# Mutating a minibinder against Immunity protein 51

The site on Immunity protein 51 from Microbacteriaceae poses a mixed chemical problem. A glycine-rich strand offers backbone hydrogen bonds but few side chains to grip, and around it lie both hydrophobic residues and acidic loops. Nothing here is measured in an assay; all structures and binding outcomes are computational predictions.

Target sequence: MSERHEPATRRDFVVDGETFSLTIRADSFQFTWIKGPNPDYGFGGTLAGAGTEADRAAMLANLMTDQEATSQIRAFLKDIDPATGYLWD

Starting minibinder, 66 residues: PNANILIQYKIINPEKGNPRSELSDAELRELVRIAEEYEDEIIRKGVVDITVDVDGRRLRLRRELL

Structure prediction before any mutation:
């Protein structure tokens, strides 16, 4: 069961006909491919380094504009093998 | 250094294990520790792609200075 004291934000995106759900928790993020060829597949990341978690969370919120999210999704999709729906090796 | 680092991960070779991409908080912290071990290389090259194994999942980790 996940943490309940730290609220998460969720935004949905449609990029090149594919739907992704972006969940951000403090200084980390997760893109989940909705109804893709492989359920629950996607990608994510986190900020690390200087500052507190709150500092990094603010940086992530500022960095992850709709344009940035779309760019990350498009890059992910570009690396996907269309025959399998997984990241090309 | 005063830099912040964006660490990205993608699951590769999702075999008989769990293919889900969402990592737990503990897995994320382990990924950060691993990425920090490559700090000198990242400073020299600017971007590093490595393959790591975290809790039975093989991940492509990309680290960029911000």
């Amino acid at each position: 069961m996940s943490e309940r004291h730290e609220p998460a934000t969720r935004r949905d995106f449609v990029v090149d006909g594919e739907t992704f759900s972006l969940t951000i928790r403090a200084d980390s993020f997760q893109f989940t491919w909705i109804k893709g060829p492989n359920p629950d597949y996607g990608f994510g990341g986190t900020l690390a380094g200087a500052g507190t978690e709150a500092d990094r969370a603010a940086m992530l919120a500022n960095l992850m504009t709709d344009q940035e999210a779309t760019s990350q999704i498009r890059a992910f999709l570009k690396d996907i093998d269309p025959a399998t729906g997984y990241l090309w090796d | 250094p005063n830099a912040n680092i964006l660490i990205q991960y993608k699951i590769i070779n999702p075999e008989k294990g769990n293919p889900r991409s969402e990592l737990s908080d503990a897995e994320l912290r382990e990924l950060v520790r691993i990425a920090e071990e490559y700090e000198d290389e990242i400073i020299r090259k600017g971007v590093v792609d490595i393959t790591v194994d975290v809790d039975g999942r093989r991940l492509r980790l990309r680290r960029e200075l911000l």

In the predicted complex, the binder's first strand pairs with target G44, T46 and A48. Each round mutates the best design so far, called the parent sequence, and is judged against it.

## Round 1: A3R and L6P

Binder loop residue A3 grazes target G49 and A50, while L6, in the first strand, rests against target F29 and L47. With A3R and L6P applied, binding is expected to weaken. The variant cannot be placed reliably on the target. Proline may distort the pairing strand, although its effect is not separated from that of A3R.

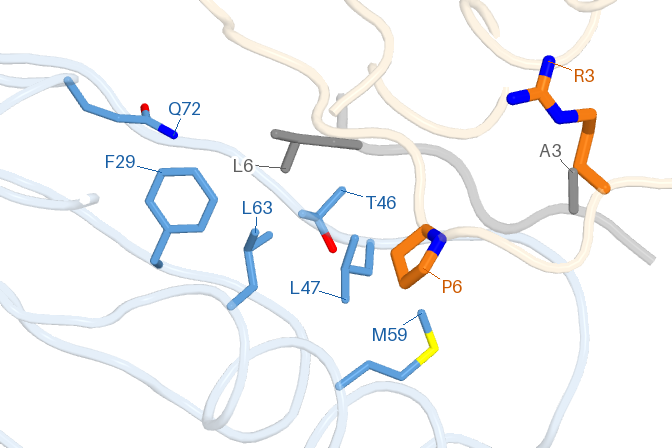
L6P and A3R, laid onto the parent's pose, with old side chains gray, new ones orange and target residues, including F29, L47 and L63, blue. Each close-up shows one of several predicted models, with close polar atoms joined by dashes; the text counts only contacts that most of the models share.

## Round 2: I11V and E27Q

Binder I11, in the first strand, hydrogen-bonds through its backbone to target Y41, and E27, in the first helix, has no steady target contact. The predicted binding call for I11V with E27Q is a gain, and both enter the parent sequence. V11 keeps the bond, Q27 stays off the interface, and binder S21 loses a backbone bond to target D40. These contacts do not explain the improvement.

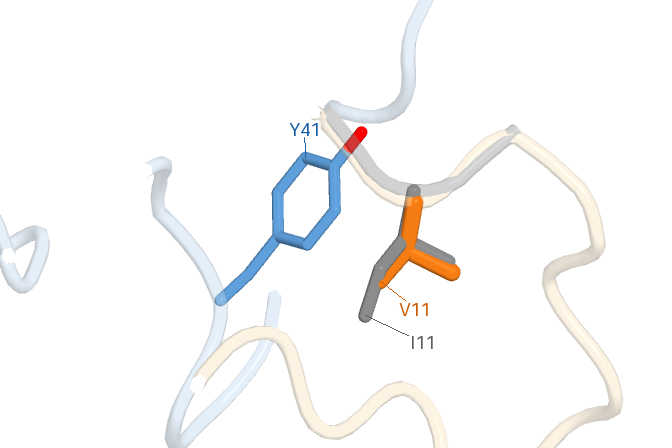
I11V beside target Y41.

## Round 3: Y9M and P19G

In the binder's first strand, Y9 lies over target G44 and G45, pairs with the G44 backbone and hydrogen-bonds to target Q30. Binder loop residue P19 leans on target Y86. Versus the parent sequence, the Y9M and P19G variant is predicted to be much the weaker binder. No dependable pose emerges. Methionine lacks tyrosine's flat ring and hydroxyl, a plausible cause, though this round cannot exclude P19G.

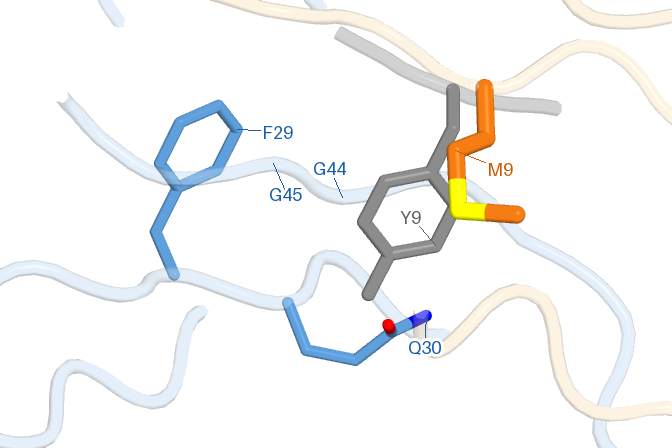
Y9M with target F29, Q30, G44 and G45.

## Round 4: Q8A

Binder Q8, in the first strand, only brushes target G44, G45 and Q72. The sequence containing Q8A is expected to bind more loosely. A8 still skims the glycines but no longer reaches target Q72, and binder V11 gains packing against target Y41. Such small changes offer no clear reason for the loss.

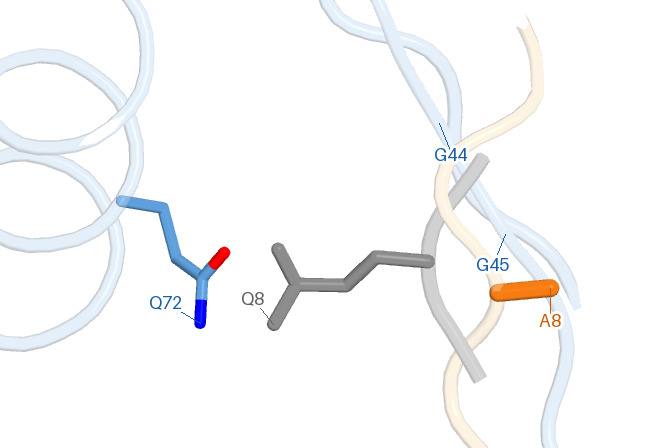
Q8A near target G44, G45 and Q72.

## Round 5: P1L and R63M

Neither P1, at the binder's N-terminus, nor R63, in its third strand, touches the target steadily. Applied to the parent sequence, P1L and R63M strongly favor predicted binding, and both are carried forward. L1 now packs against target A48 and G49. Binder L6 also reaches target L63, binder N13 hydrogen-bonds to target D89, and binder S21 regains its backbone bond to target D40. Leucine may secure this end of the interface, but neither mutation is tested alone.

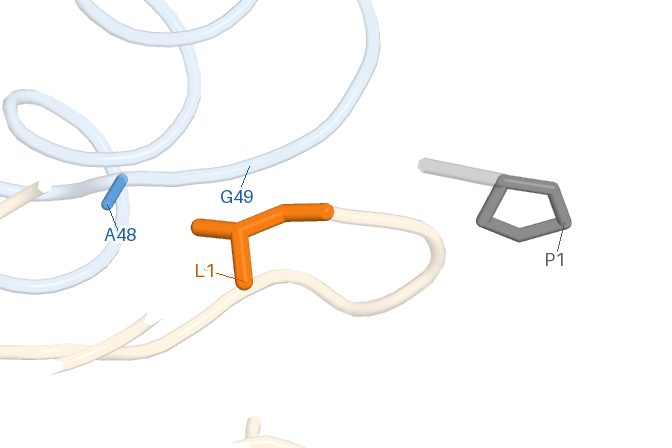
P1L at target A48 and G49, with the old binder laid onto the new pose.

## Round 6: I5N and N13K

Binder I5, in the first strand, pairs with the backbone of target A48. Binder loop residue N13 hydrogen-bonds to target L87 and D89 and rests on target W88. The modeled change is I5N with N13K, and it appears to leave binding about the same, so the parent sequence stays. N5 keeps the backbone pairing, K13 forms a salt bridge with target D89, and binder I12 leaves target L87. The new charge pair may simply offset the lost contacts.

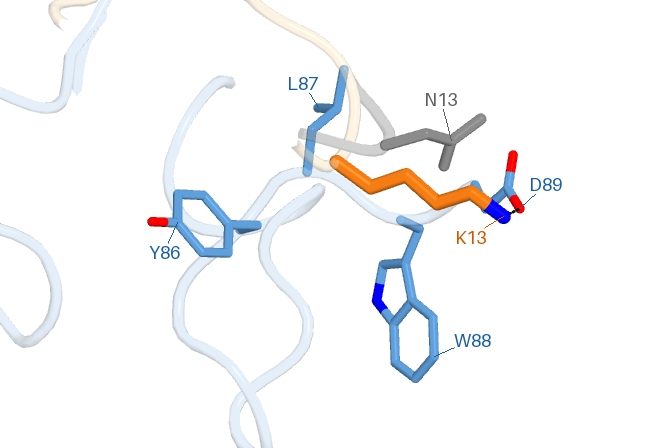
N13K beside target Y86, L87, W88 and D89.

## Round 7: R20N and E22G

In a binder loop, R20 grazes target D40 and E22 lies against target Q30. With R20N and E22G applied, binding is expected to persist roughly unchanged, and neither is kept. N20 and G22 touch those respective partners only lightly, and binder L66 loses its packing against target L47. Neither original side chain seems essential in this parent.

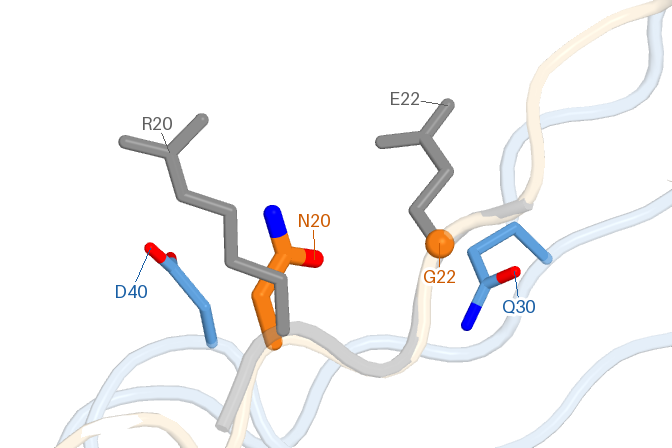
E22G and R20N near target Q30 and D40.

## Round 8: L1V and E22Y

Binder L1 covers target A48 and G49, and binder E22 meets target Q30. The computed binding call for L1V with E22Y is essentially no change, so the parent sequence stands. V1 preserves the packing and adds a backbone bond to target A50, Y22 scarcely reaches target Q30, and binder L66 leaves target L47. A smaller aliphatic residue apparently serves at position 1.

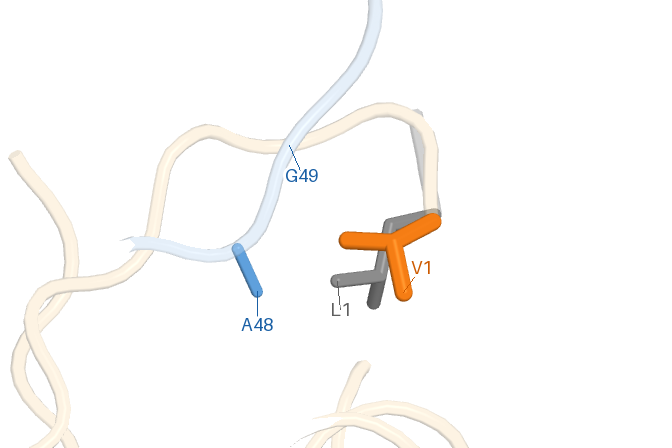
L1V at target A48 and G49.

## Round 9: I7A and Y9E

In the binder's first strand, I7 both pairs with and packs against target T46, while Y9 covers target G44 and G45 and bonds to target Q30. Versus the parent sequence, the I7A and Y9E variant is predicted to be a far weaker binder. Both positions keep their backbone bonds but lose their packing, and the bond to target Q30 disappears. The pose shifts, making some new contacts while binder L1 and N4 lose their packing. Backbone pairing probably needs side-chain cover here.

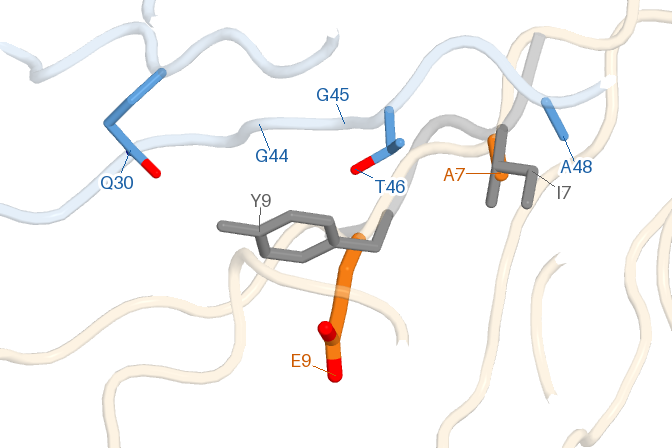
I7A and Y9E with target Q30, G44, G45, T46 and A48.

## Round 10: N18G and L66V

Binder loop residue N18 brushes target P39 and D40, and the binder's C-terminal L66 rests on target L47. When N18G and L66V are modeled, binding appears largely unaffected, and the pair is not retained. G18 has no steady contact, V66 moves to target L63, and binder I12 leaves target L87. One hydrophobic contact may substitute for another at the terminus.

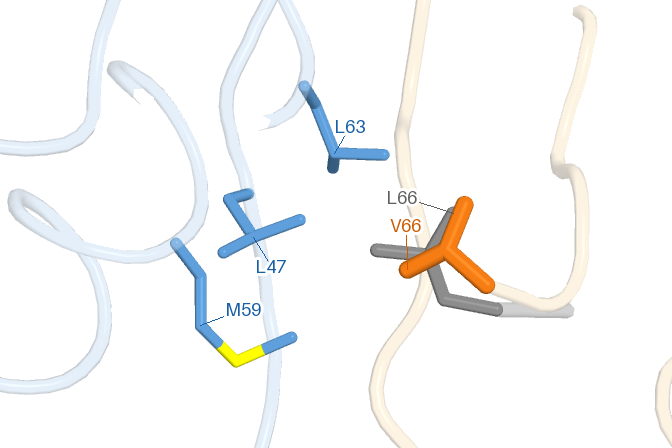
L66V near target L47, M59 and L63.

## Round 11: P19G

Binder P19 sits against target Y86. With P19G applied alone, binding is expected to stay about the same, and the parent sequence is unchanged. G19 gives up that contact and merely grazes target P39. This tolerance points to Y9M as the likely cause of the large loss in round 3, although the parent then was different.

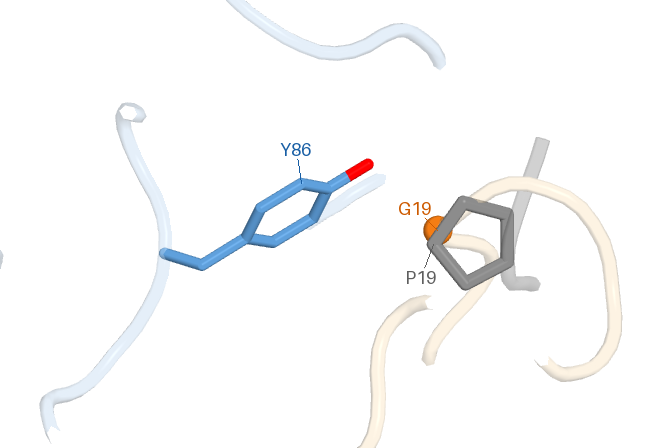
P19G beside target Y86.

## Round 12: I7N and R60E

Binder I7 pairs with and covers target T46, while R60, in the binder's third strand, hardly reaches target D89. The predicted binding call for I7N with R60E is a loss. N7 keeps both interactions with target T46, and E60 has no steady contact, so the contacts reveal little. Burying a polar amide may be costly, but the charge reversal could also contribute.

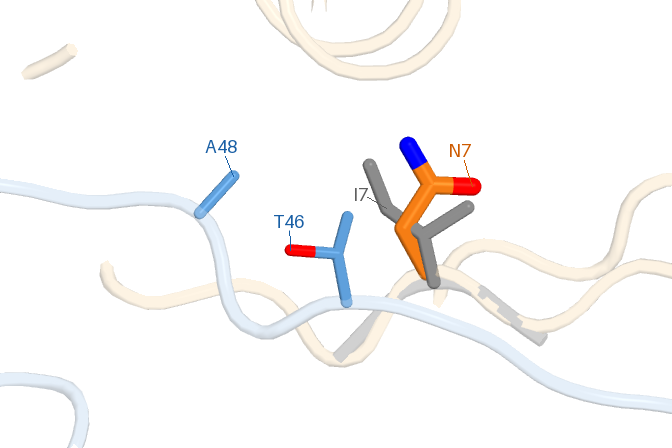
I7N with target T46 and A48.

## Round 13: R60E

Binder R60, with its faint contact to target D89, is now mutated alone. Versus the parent sequence, the R60E variant is predicted to bind about equally well, and it is not adopted. E60 lies off the interface, binder P19 gains packing against target N38, and binder L6 and L66 lose packing against target L63 and L47, respectively. The previous loss therefore probably comes from I7N, suggesting a hydrophobic preference at position 7.

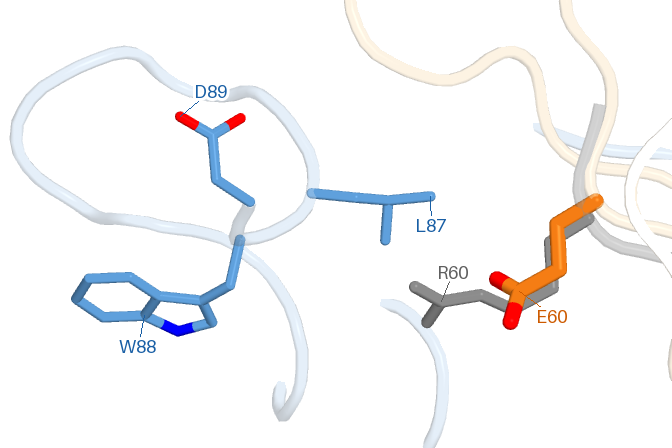
R60E near target L87, W88 and D89.

## Round 14: Q8A

In the current parent sequence, binder Q8 lightly touches target F43, G44, G45 and Q72. The sequence containing Q8A is predicted to bind more tightly and becomes the new parent. A8 only skims the two glycines. The same mutation is unfavorable in round 4, before P1L and R63M, so its effect seems to depend on the background. The contacts do not account for the reversal.

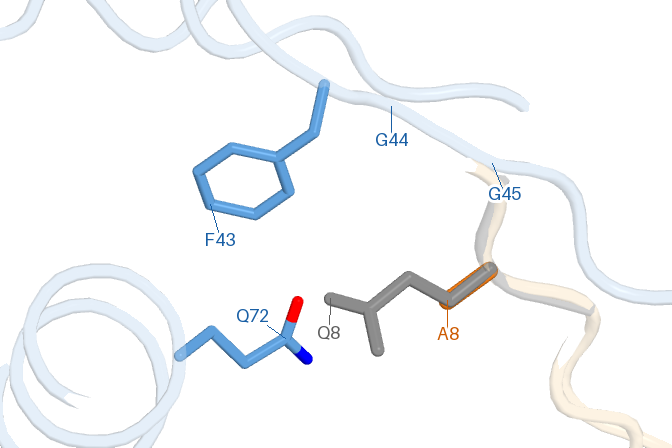
Q8A with target F43, G44, G45 and Q72.

## Round 15: Y9I and K10P

Binder Y9 spans target G44 and G45 and bonds to target Q30. Its strand neighbor K10 lies against target F76 and L87 and forms a salt bridge with target D79. Applied to the parent sequence, Y9I and K10P strongly disfavor predicted binding. The contacts of these positions with target Q30, F76 and D79 vanish, and binder N13 loses interactions with target L87, W88 and D89. Lost side-chain chemistry and a proline in the strand could both contribute.

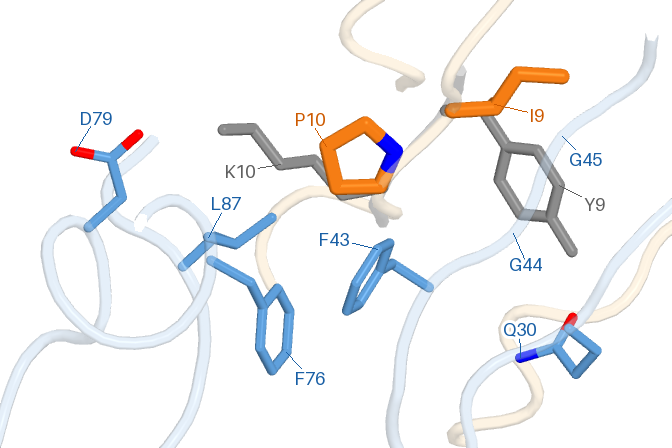
Y9I and K10P with target Q30, G44, G45, F76, D79 and L87.

## Round 16: P14K and E22D

Binder loop residue P14 nestles against target Y86 and W88. In this parent, binder E22 touches target Q30 and forms a salt bridge with target R25. The modeled change is P14K with E22D, and it appears to impair binding. K14 trades the aromatic contacts for a salt bridge to target D89, D22 loses the bridge to target R25, and binder I12 and N13 also lose contacts. Earlier tolerance at position 22 suggests P14K as the cause, but that parent lacks the R25 bridge, so either mutation could matter.

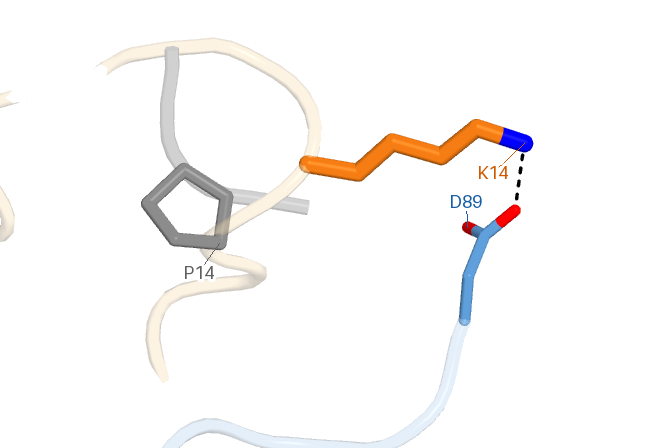
P14K beside target D89, with the old binder laid onto the new pose.

## The resulting design: P1L, Q8A, I11V, E27Q and R63M

The best design is the one from round 14. It is predicted to bind far better than the starting sequence, and its interface is modeled with confidence.

Final sequence: LNANILIAYKVINPEKGNPRSELSDAQLRELVRIAEEYEDEIIRKGVVDITVDVDGRRLRLRMELL

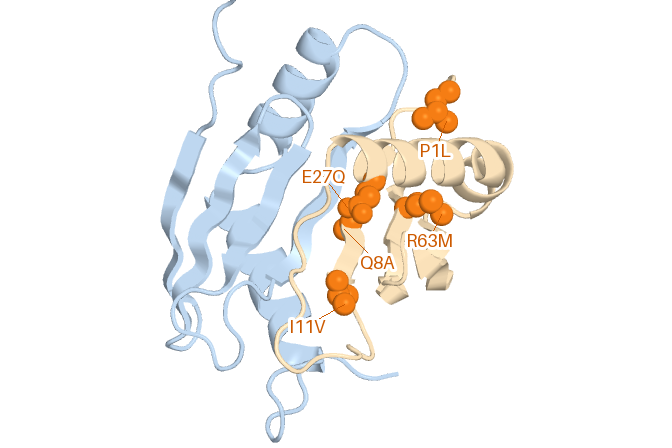
The whole final complex, with the target pale blue, the binder pale orange and side chains that differ from the start as orange spheres.

## What this target wants from a binder

The predictions favor a strand in which binder positions 5, 7 and 9 pair with target A48, T46 and G44. Position 7 appears to need a sizable hydrophobic side chain. Position 9 does best as tyrosine, whose ring covers the target's glycines while its hydroxyl can reach target Q30. Every variant replacing it fares far worse, though each carries a second mutation. Binder L6 adds hydrophobic packing, and K10 suits both the nonpolar surface of target F76 and L87 and the charge of target D79.

Around the strand, the favored designs place leucine or valine at binder position 1 and proline at position 14, against target Y86 and W88. Alanine at position 8 helps only in the background containing L1 and M63. Binder positions 5, 13, 18, 19, 20, 60 and 66 tolerate the substitutions tried. The predictions argue against proline in the pairing strand, small or polar residues at position 7, loss of the tyrosine ring, and trading aromatic packing for an extra salt bridge.